Editing a nanobody against a fungal ricin B lectin domain

The starting design was a 114-residue nanobody that sat against a patch of strands and loops on its target, using all three binding loops (CDR1, CDR2 and CDR3) and part of its framework. The target was a ricin B lectin domain-containing protein from Aspergillaceae, or possibly one domain of it. All structures and binding outcomes here were predicted by a model, and none was measured experimentally.

Target sequence: MKVSAMLSLLAMHSCQALAQYLEGTYAVASAGTELYLADASGTITFKEGDPQAWFFIEADIDQYAIVNNGTNQYINCGSEEGAICSTSATAQLFLINNISGDIYTFQDPGSELLLHRNSNNQLDLSPPTPTNDESFQLTQI

Starting nanobody: QVQLQESGGGLVQAGGSLRLSCAASGSDLSSALMGWYRQAPGKQREFVAISSGESGLIAGSVKGRFTISRDNAKNTVYLQMNSLEPEDTAVYYCNVLLRFYEYWGQGTQVTVSA

A model of the two together, with the target as the first chain:
């Protein structure tokens, strides 16, 4: 019993330490795929090939603005279900949650919708579901 | 190569104001994001504010007290800090995000005494 409790506590501290801070520059993939987040002339899509870099700025506790380094514009999706995200001069903040390792979800706090890869490989907002198309792998660059 | 020069730091009493400046040179900065981070002793560096030129994003911890502005003709970003508190004591770093690169100034000390 004591060994189990100590192991659980240790594992919990390790995971929290890795999950809490994303300031920096990342490639962003749809989890389980080789599809990388990309700004395609203002529309945000997922595509194969060399990934684009995205800057993550923590502007409030666990809430991040996400910036394309090539255009220096923010991801902005509005707040409606199914709204297609675009790049904008106006930031939107997303609440991060670490799912496992380097895999995260991103929630619009106002609507509680998650960033999602839709069937056309575009970034949009969708209700939380237990699927990989709402999970993203971040690789620091 | 972008080069950054911060100025305007110093010692100020609580409730006072300071204005930080960061002049940037060496590249076309019209599309850059320019702003400020700060680091207090023993703490992680934290975001303060950043400007696209069209809009500014201010950290929640300083919203309402700090404002950011930018003079594109001079490639200079300004941080106006009002109602300063001892908790604002930190080294303030100019930060520039420009296509593929992130640049940092050497920092300017701000000390707020009770």
């Amino acid at each position: 019993m004591k060994v189990s409790a100590m192991l659980s506590l240790l594992a919990m501290h390790s995971c929290q330490a890795l999950a809490q801070y994303l300031e920096g520059t990342y490639a962003v993939a749809s989890a389980g795929t080789e599809l990388y987040l990309a700004d395609a002339s203002g529309t945000i899509t997922f595509k194969e090939g060399d990934p684009q870099a995205w800057f993550f700025i923590e502007a409030d506790i666990d809430q991040y603005a996400i910036v394309n380094n090539g255009t220096n514009q923010y991801i902005n999706c509005g707040s409606e279900e199914g709204a297609i995200c675009s790049t904008s001069a106006t930031a939107q903040l997303f609440l991060i949650n670490n799912i496992s390792g380097d895999i995260y979800t991103f929630q619009d706090p106002g609507s509680e919708l998650l960033l999602h890869r839709n069937s056309n490989n575009q970034l949009d907002l969708s209700p939380p579901t237990p699927t990989n198309d709402e999970s993203f792998q971040l690789t620091q660059i | 190569q972008v080069q950054l020069q911060e100025s305007g730091g110093g010692l100020v009493q609580a409730g006072g104001s300071l204005r930080l400046s960061c002049a940037a040179s060496g590249s076309d900065l019209s599309s850059a994001l320019m702003g400020w981070y700060r680091q207090a002793p023993g703490k992680q560096r934290e975001f303060v504010a950043i400007s696209s030129g069209e809009s500014g994003l201010i950290a929640g911890s300083v919203k309402g007290r700090f404002t950011i502005s930018r003079d594109n003709a001079k490639n200079t970003v300004y941080l106006q800090m009002n109602s300063l508190e001892p908790e604002d004591t930190a080294v303030y770093y100019c930060n520039v995000l420009l296509r593929f690169y992130e640049y940092w100034g050497q920092g300017t000390q701000v000390t707020v005494s009770a």

Residues are numbered sequentially along each chain, without an antibody scheme. In CDR1, Ser31 and Leu33 met the target's Asn72, and Leu33 also reached target Val67. CDR2 lay along the target's Ile57, Ala59, Ala89 and Ala91, while Leu97 in CDR3 rested on target Phe55. From the framework, Tyr37 hydrogen-bonded to target Glu23, Phe47 covered the target's strand from Ile57 to Ala59, and Gly60 paired backbone to backbone with target Ala59. Each step edited the best design so far, called the baseline.

The first step was E102Q in CDR3, where Glu102 had no steady hold on the target. Predicted binding was stronger, and this design became the baseline. Gln102 settled against target Phe55, and the binder's Phe100 gained contact with target Gly70. A neutral amide is probably easier to place beside an aromatic ring than a negative charge is.

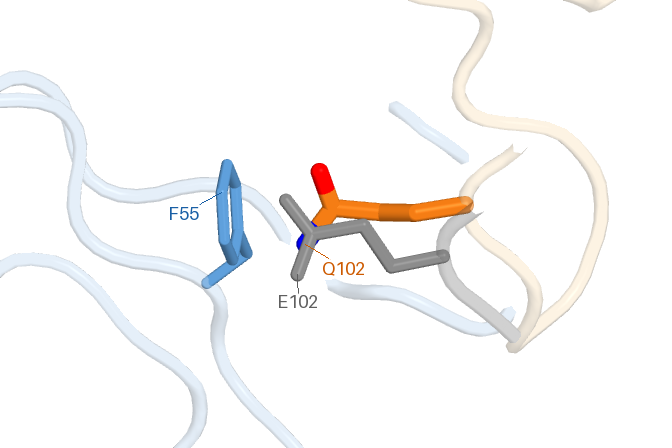
E102Q beside target Phe55, with the old side chain in gray, the new one in orange and the target's residues in blue. Only one of the repeated predictions is pictured each time, with dashes for its possible hydrogen bonds; a bond that most other predictions lack is treated as absent in the text.

Next came R99N, at a CDR3 arginine that only brushed the target's Asn69, Gly70 and Asn72. Predicted binding stayed about the same, so the edit was set aside. Asn99 merely grazed target Asn69, which suggests that neither side chain contributed much in this version of the loop.

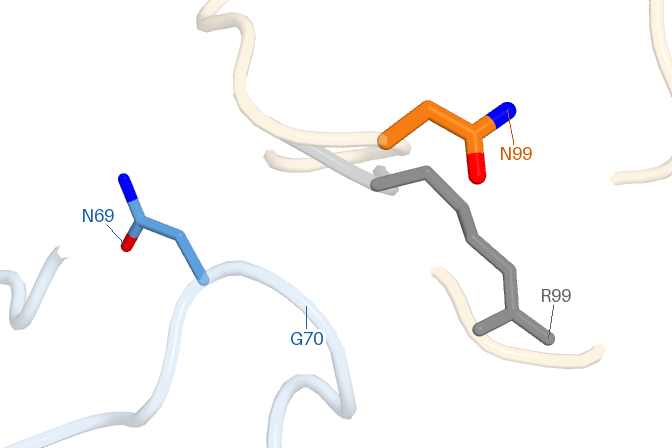
R99N with target Asn69 and Gly70.

In CDR2, S52T added a methyl group to a serine in faint contact with target Ala89. The result was weaker predicted binding, and the serine stayed. Thr52 leaned on target Tyr74, while the binder's Phe100 lost its contact with target Gly70. The branched side chain may have needed more room than the site offered, nudging the binder out of position.

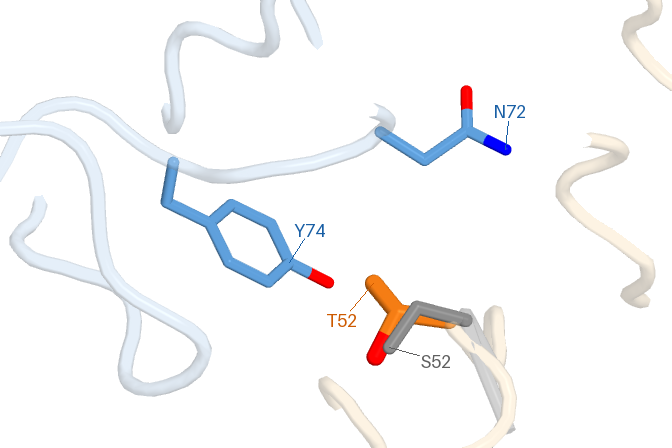
S52T with target Asn72 and Tyr74, the old binder laid onto the new pose.

The fourth step paired S55E with L97I. The binder's Ser55 had hydrogen-bonded to the backbone of target Ala89, and Leu97 had rested on target Phe55 while its backbone bonded to target Asn72. Predicted binding hardly moved, and neither edit was kept. Glu55 touched and hydrogen-bonded to target Thr90, and Ile97 preserved the leucine's contacts. Both looked like even trades, although opposing effects could have cancelled.

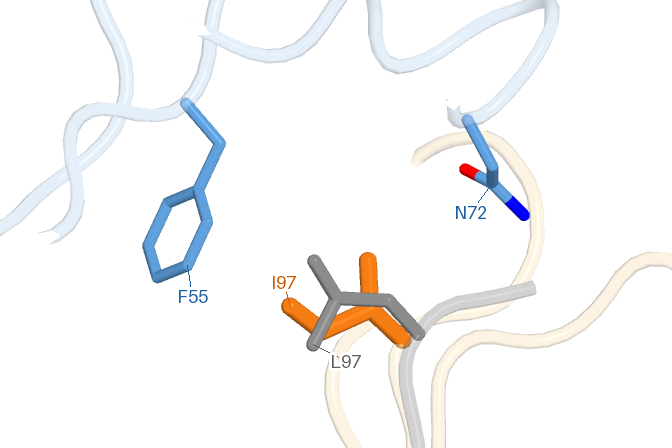
L97I with target Phe55 and Asn72.

F100G removed a CDR3 ring that lay against the target's Asn69 and Gly70. This strengthened predicted binding and gave a new baseline. Gly100 only skimmed target Asn69 and Asn72, and the binder's Leu33 lost touch with Asn72. However, binder Ser52 now hydrogen-bonded to the backbone of target Ala89, Leu57 reached target Leu93, and the backbone of Arg99 bonded to target Asn72. Less bulk, or glycine's flexibility, probably let the wider interface settle.

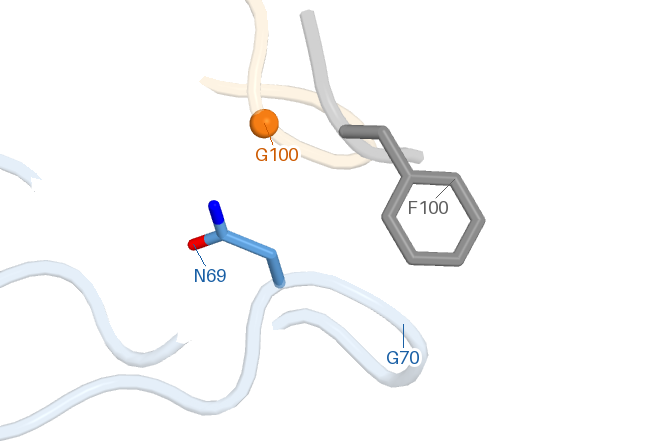
F100G with target Asn69 and Gly70.

L97G then took away the CDR3 side chain resting on target Phe55. Predicted binding weakened, so the leucine was retained. Gly97 kept the backbone bond to target Asn72 but no longer covered the ring. Contacts shifted elsewhere too: framework Tyr37 and Gln44 met target Phe55 and Tyr21 respectively, while the binder's Ser52 and Glu54 lost contacts with target Ala89. An aliphatic side chain at 97, whether leucine or isoleucine, seems to fill the space beside Phe55 and steady the pose.

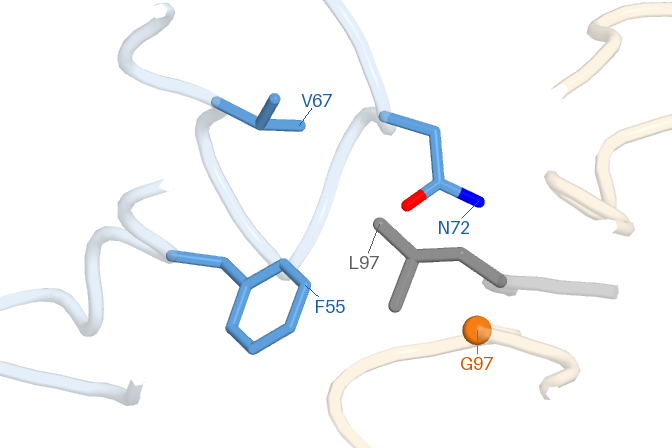
L97G with target Phe55, Val67 and Asn72.

The seventh step, L33T, changed the CDR1 leucine that sat against the target's Val67 and Tyr74. Predicted binding was far weaker, and the edit was dropped. The model could not place this variant reliably, leaving no new contacts to read. Threonine is shorter and more polar than leucine, and presumably could not cover this largely hydrophobic patch.

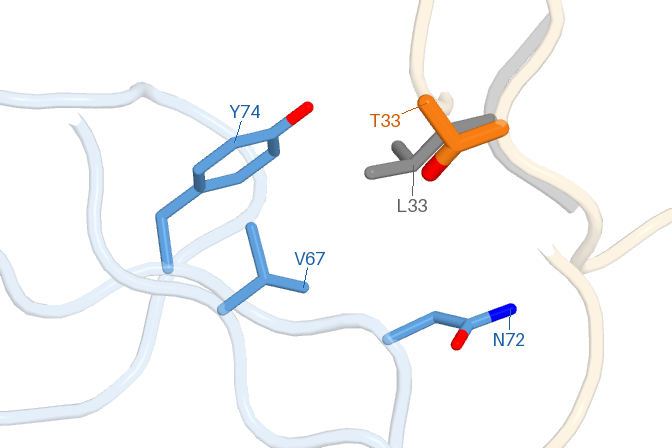
L33T with target Val67, Asn72 and Tyr74.

E54P and L57K came together in CDR2, where Glu54 touched target Ala89 and Leu57 lay among the target's Ala59, Ala91 and Leu93. The pair made predicted binding much weaker and was discarded. No trustworthy pose emerged. Lysine may have brought a charge into a nonpolar site, or proline may have distorted the loop, but neither was tried alone.

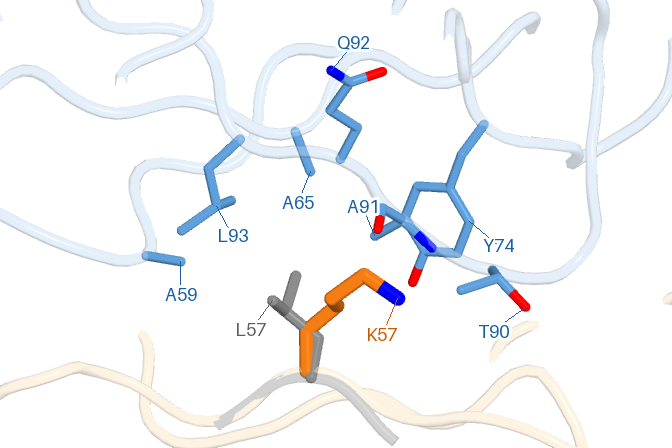
L57K with target Ala59, Ala65, Tyr74, Thr90, Ala91, Gln92 and Leu93, the variant laid onto the earlier design's pose.

S31N edited a CDR1 serine whose backbone hydrogen-bonded to target Asn72. There was little change in predicted binding, and the baseline stood. Asn31 made the same bond, as might be expected of a contact that did not use the side chain.

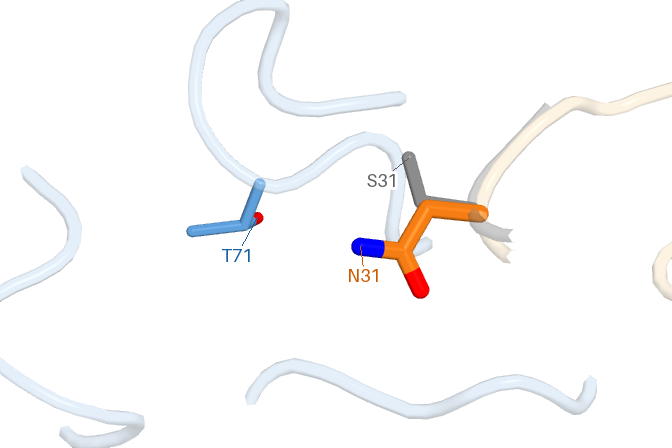
S31N with target Thr71.

The tenth step combined I50M with R99N. In CDR2, Ile50 lightly touched the target's Ile57 and Tyr74, and in CDR3, Arg99 bonded to target Asn72 through its backbone. Predicted binding came out stronger, and both edits entered the baseline. Met50 touched the same residues just as lightly, whereas Asn99 kept the backbone bond and added a side-chain bond to Asn72. The binder's Ser31 also gained a side-chain bond to Asn72, while Leu97 lost its backbone bond there.

Amides can both donate and accept hydrogen bonds, so the paired asparagines offer a plausible explanation. Still, R99N alone had made little difference before Gly100 arrived, and I50M was never tried separately, so the credit cannot be assigned to either.

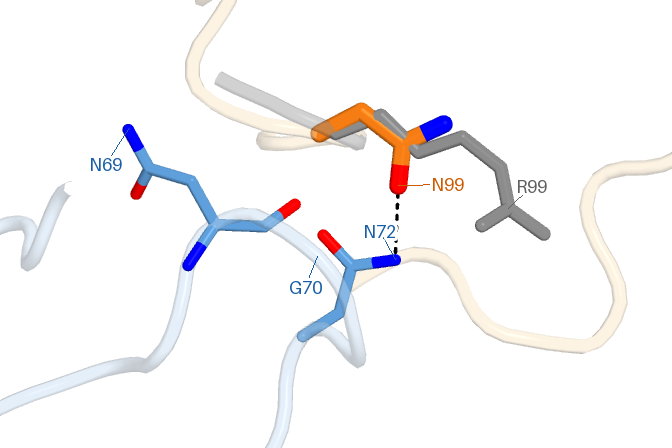
R99N with target Asn69, Gly70 and Asn72.

S31L replaced the CDR1 serine whose hydroxyl now bonded to target Asn72. Predicted binding was essentially unchanged, and the edit was not adopted. Leu31 made only glancing contact with Asn72, suggesting that the serine's hydrogen bond was worth little on its own.

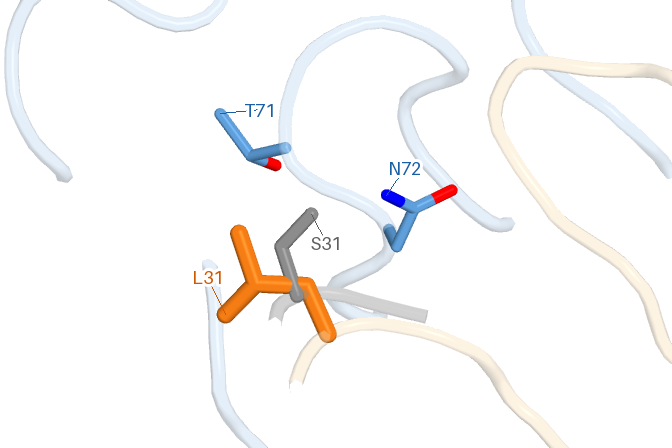
S31L with target Thr71 and Asn72.

N99G and G100Y changed neighbors in CDR3. Asn99 had held target Asn72 through backbone and side chain, while Gly100 had skimmed the target's Thr25, Phe55, Asn69 and Asn72. With weaker predicted binding, the pair was left behind. Gly99 lost the bonds to Asn72, and Tyr100 lay against target Ala53 and Asn69. The binder's Leu57 and Leu97 also came away from target Leu93 and Val67 respectively. The missing asparagine, the return of a ring at 100, or both could have been responsible.

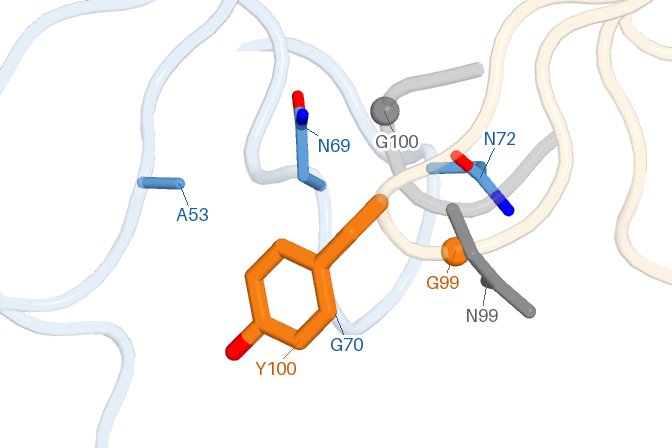
G100Y and N99G with target Ala53, Asn69, Gly70 and Asn72.

S31N was then tried on the current baseline, where the binder's Ser31 reached target Asn72 with its side chain. Predicted binding again held level, and serine remained. Asn31 bonded to Asn72 through its backbone instead, apparently an equally acceptable arrangement.

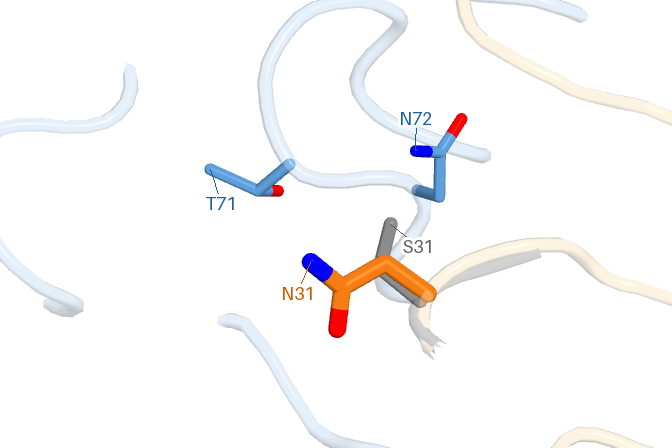
S31N with target Thr71 and Asn72.

The fourteenth step joined L33S and S52F. The binder's Leu33 had covered target Val67 and Tyr74, and Ser52 had touched target Ala89 and bonded to its backbone. Together they weakened predicted binding, and neither was carried forward. Ser33 hydrogen-bonded to Tyr74, and Phe52 spread over the target's Tyr74, Ala89, Thr90 and Ala91. Meanwhile, binder Glu54 and Ser55 lost their holds on Ala89, and Leu57 left target Ala59. The ring may have pushed CDR2 aside, though losing the leucine's hydrophobic cover could also explain the result.

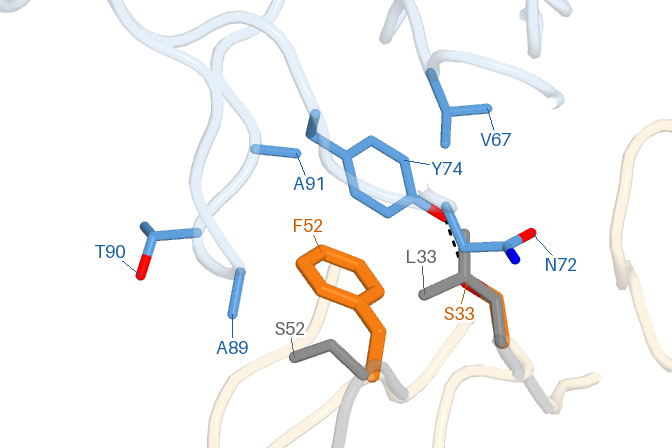
S52F and L33S with target Val67, Asn72, Tyr74, Ala89, Thr90 and Ala91.

N99V changed only the CDR3 asparagine that hydrogen-bonded to target Asn72. Binding was predicted to be weaker, so Asn99 stayed. Val99 rested on target Gly70 without bonding to Asn72. The binder's Leu97 regained its backbone bond to Asn72 but left target Val67, and Leu57 left target Leu93. Valine's side chain cannot hydrogen-bond, and the result supports the idea that the asparagine helped to seat this version of the binder.

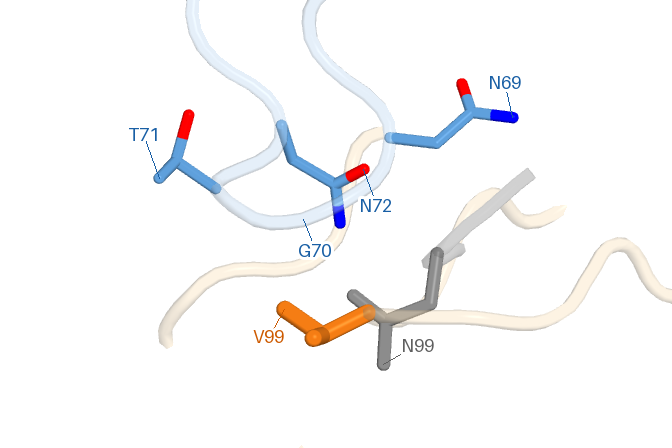
N99V with target Asn69, Gly70, Thr71 and Asn72.

I58L altered a CDR2 isoleucine that just grazed target Ala59. Predicted binding was much as before, and the baseline was kept. Leu58 found no lasting contact, and the backbone bond between binder Gly60 and target Ala59 disappeared, seemingly at little cost.

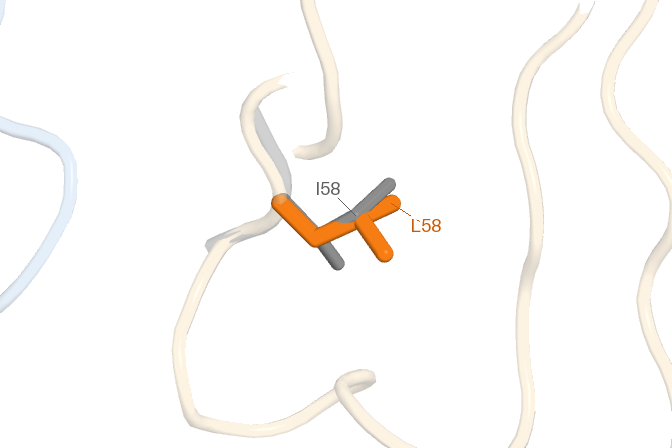
I58L, with no target residue close enough to be drawn.

A59I enlarged the binder's Ala59, which lightly touched the target's own Ala59. This left predicted binding about level, and the edit was passed over. Ile59 met target Asp60 and the binder's Leu97 reached target Ile57, but binder Gly60 again lost its backbone bond. The gains and the loss may have balanced, or all been minor.

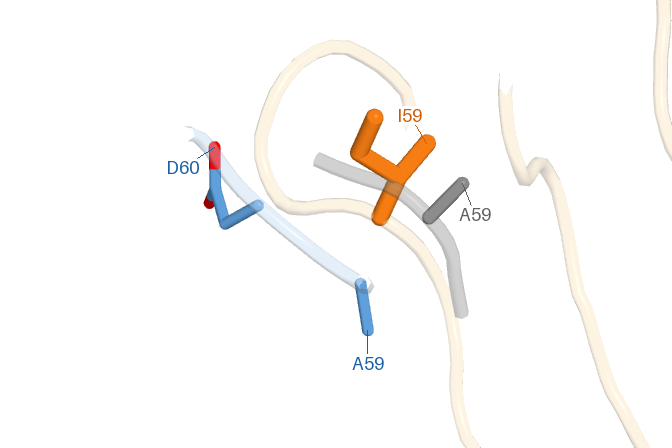
A59I with target Ala59 and Asp60.

S31I put a branched, nonpolar residue in place of the CDR1 serine bonded to target Asn72. No real difference in predicted binding followed, and Ser31 stayed. Ile31 only brushed Asn72, much as leucine had, another sign that this position was tolerant.

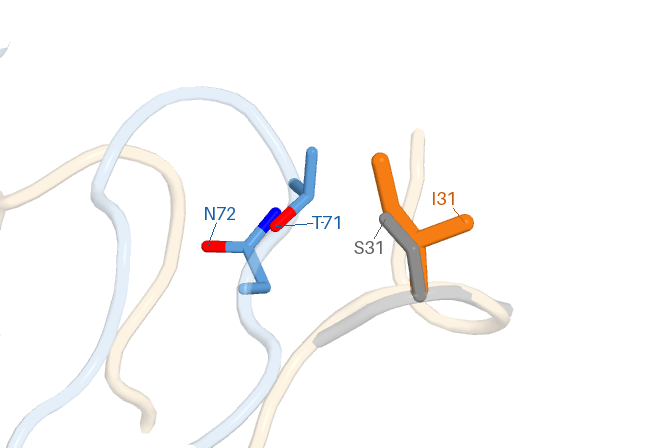
S31I with target Thr71 and Asn72.

The best design overall was the baseline set in the tenth step, carrying I50M, R99N, F100G and E102Q. Its predicted binding was far stronger than that of the starting design, and its interface was modelled with confidence.

Final nanobody: QVQLQESGGGLVQAGGSLRLSCAASGSDLSSALMGWYRQAPGKQREFVAMSSGESGLIAGSVKGRFTISRDNAKNTVYLQMNSLEPEDTAVYYCNVLLNGYQYWGQGTQVTVSA

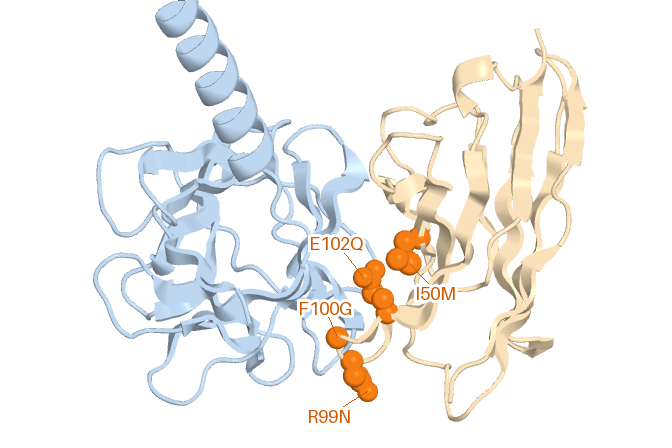
The whole final complex, with the target in pale blue, the binder in pale orange and the side chains that differ from the start as orange spheres.

Against this target, the predictions favor aliphatic side chains on the hydrophobic patches: binder Leu33 on target Val67 and Tyr74, Leu97 on target Phe55 and Val67, and probably Leu57 on target Ala59, Ala91 and Leu93. Around them, they favor uncharged polar residues, with Asn99 bonding to target Asn72, a small Ser52 at the backbone of target Ala89, and Gln102 beside target Phe55. Glycine is preferred at binder position 100. Framework Tyr37 on target Glu23 and Phe47 on target Ile57 and Ala59 also belong to the interface, though neither was edited.

The predictions argue against shortening the binder's Leu33 or Leu97, enlarging Ser52, or placing valine at 99, an aromatic ring at 100 or glutamate at 102. Proline at 54 combined with lysine at 57 is strongly disfavored. Binder positions 31, 58 and 59 accepted every substitution tried, with no predicted gain.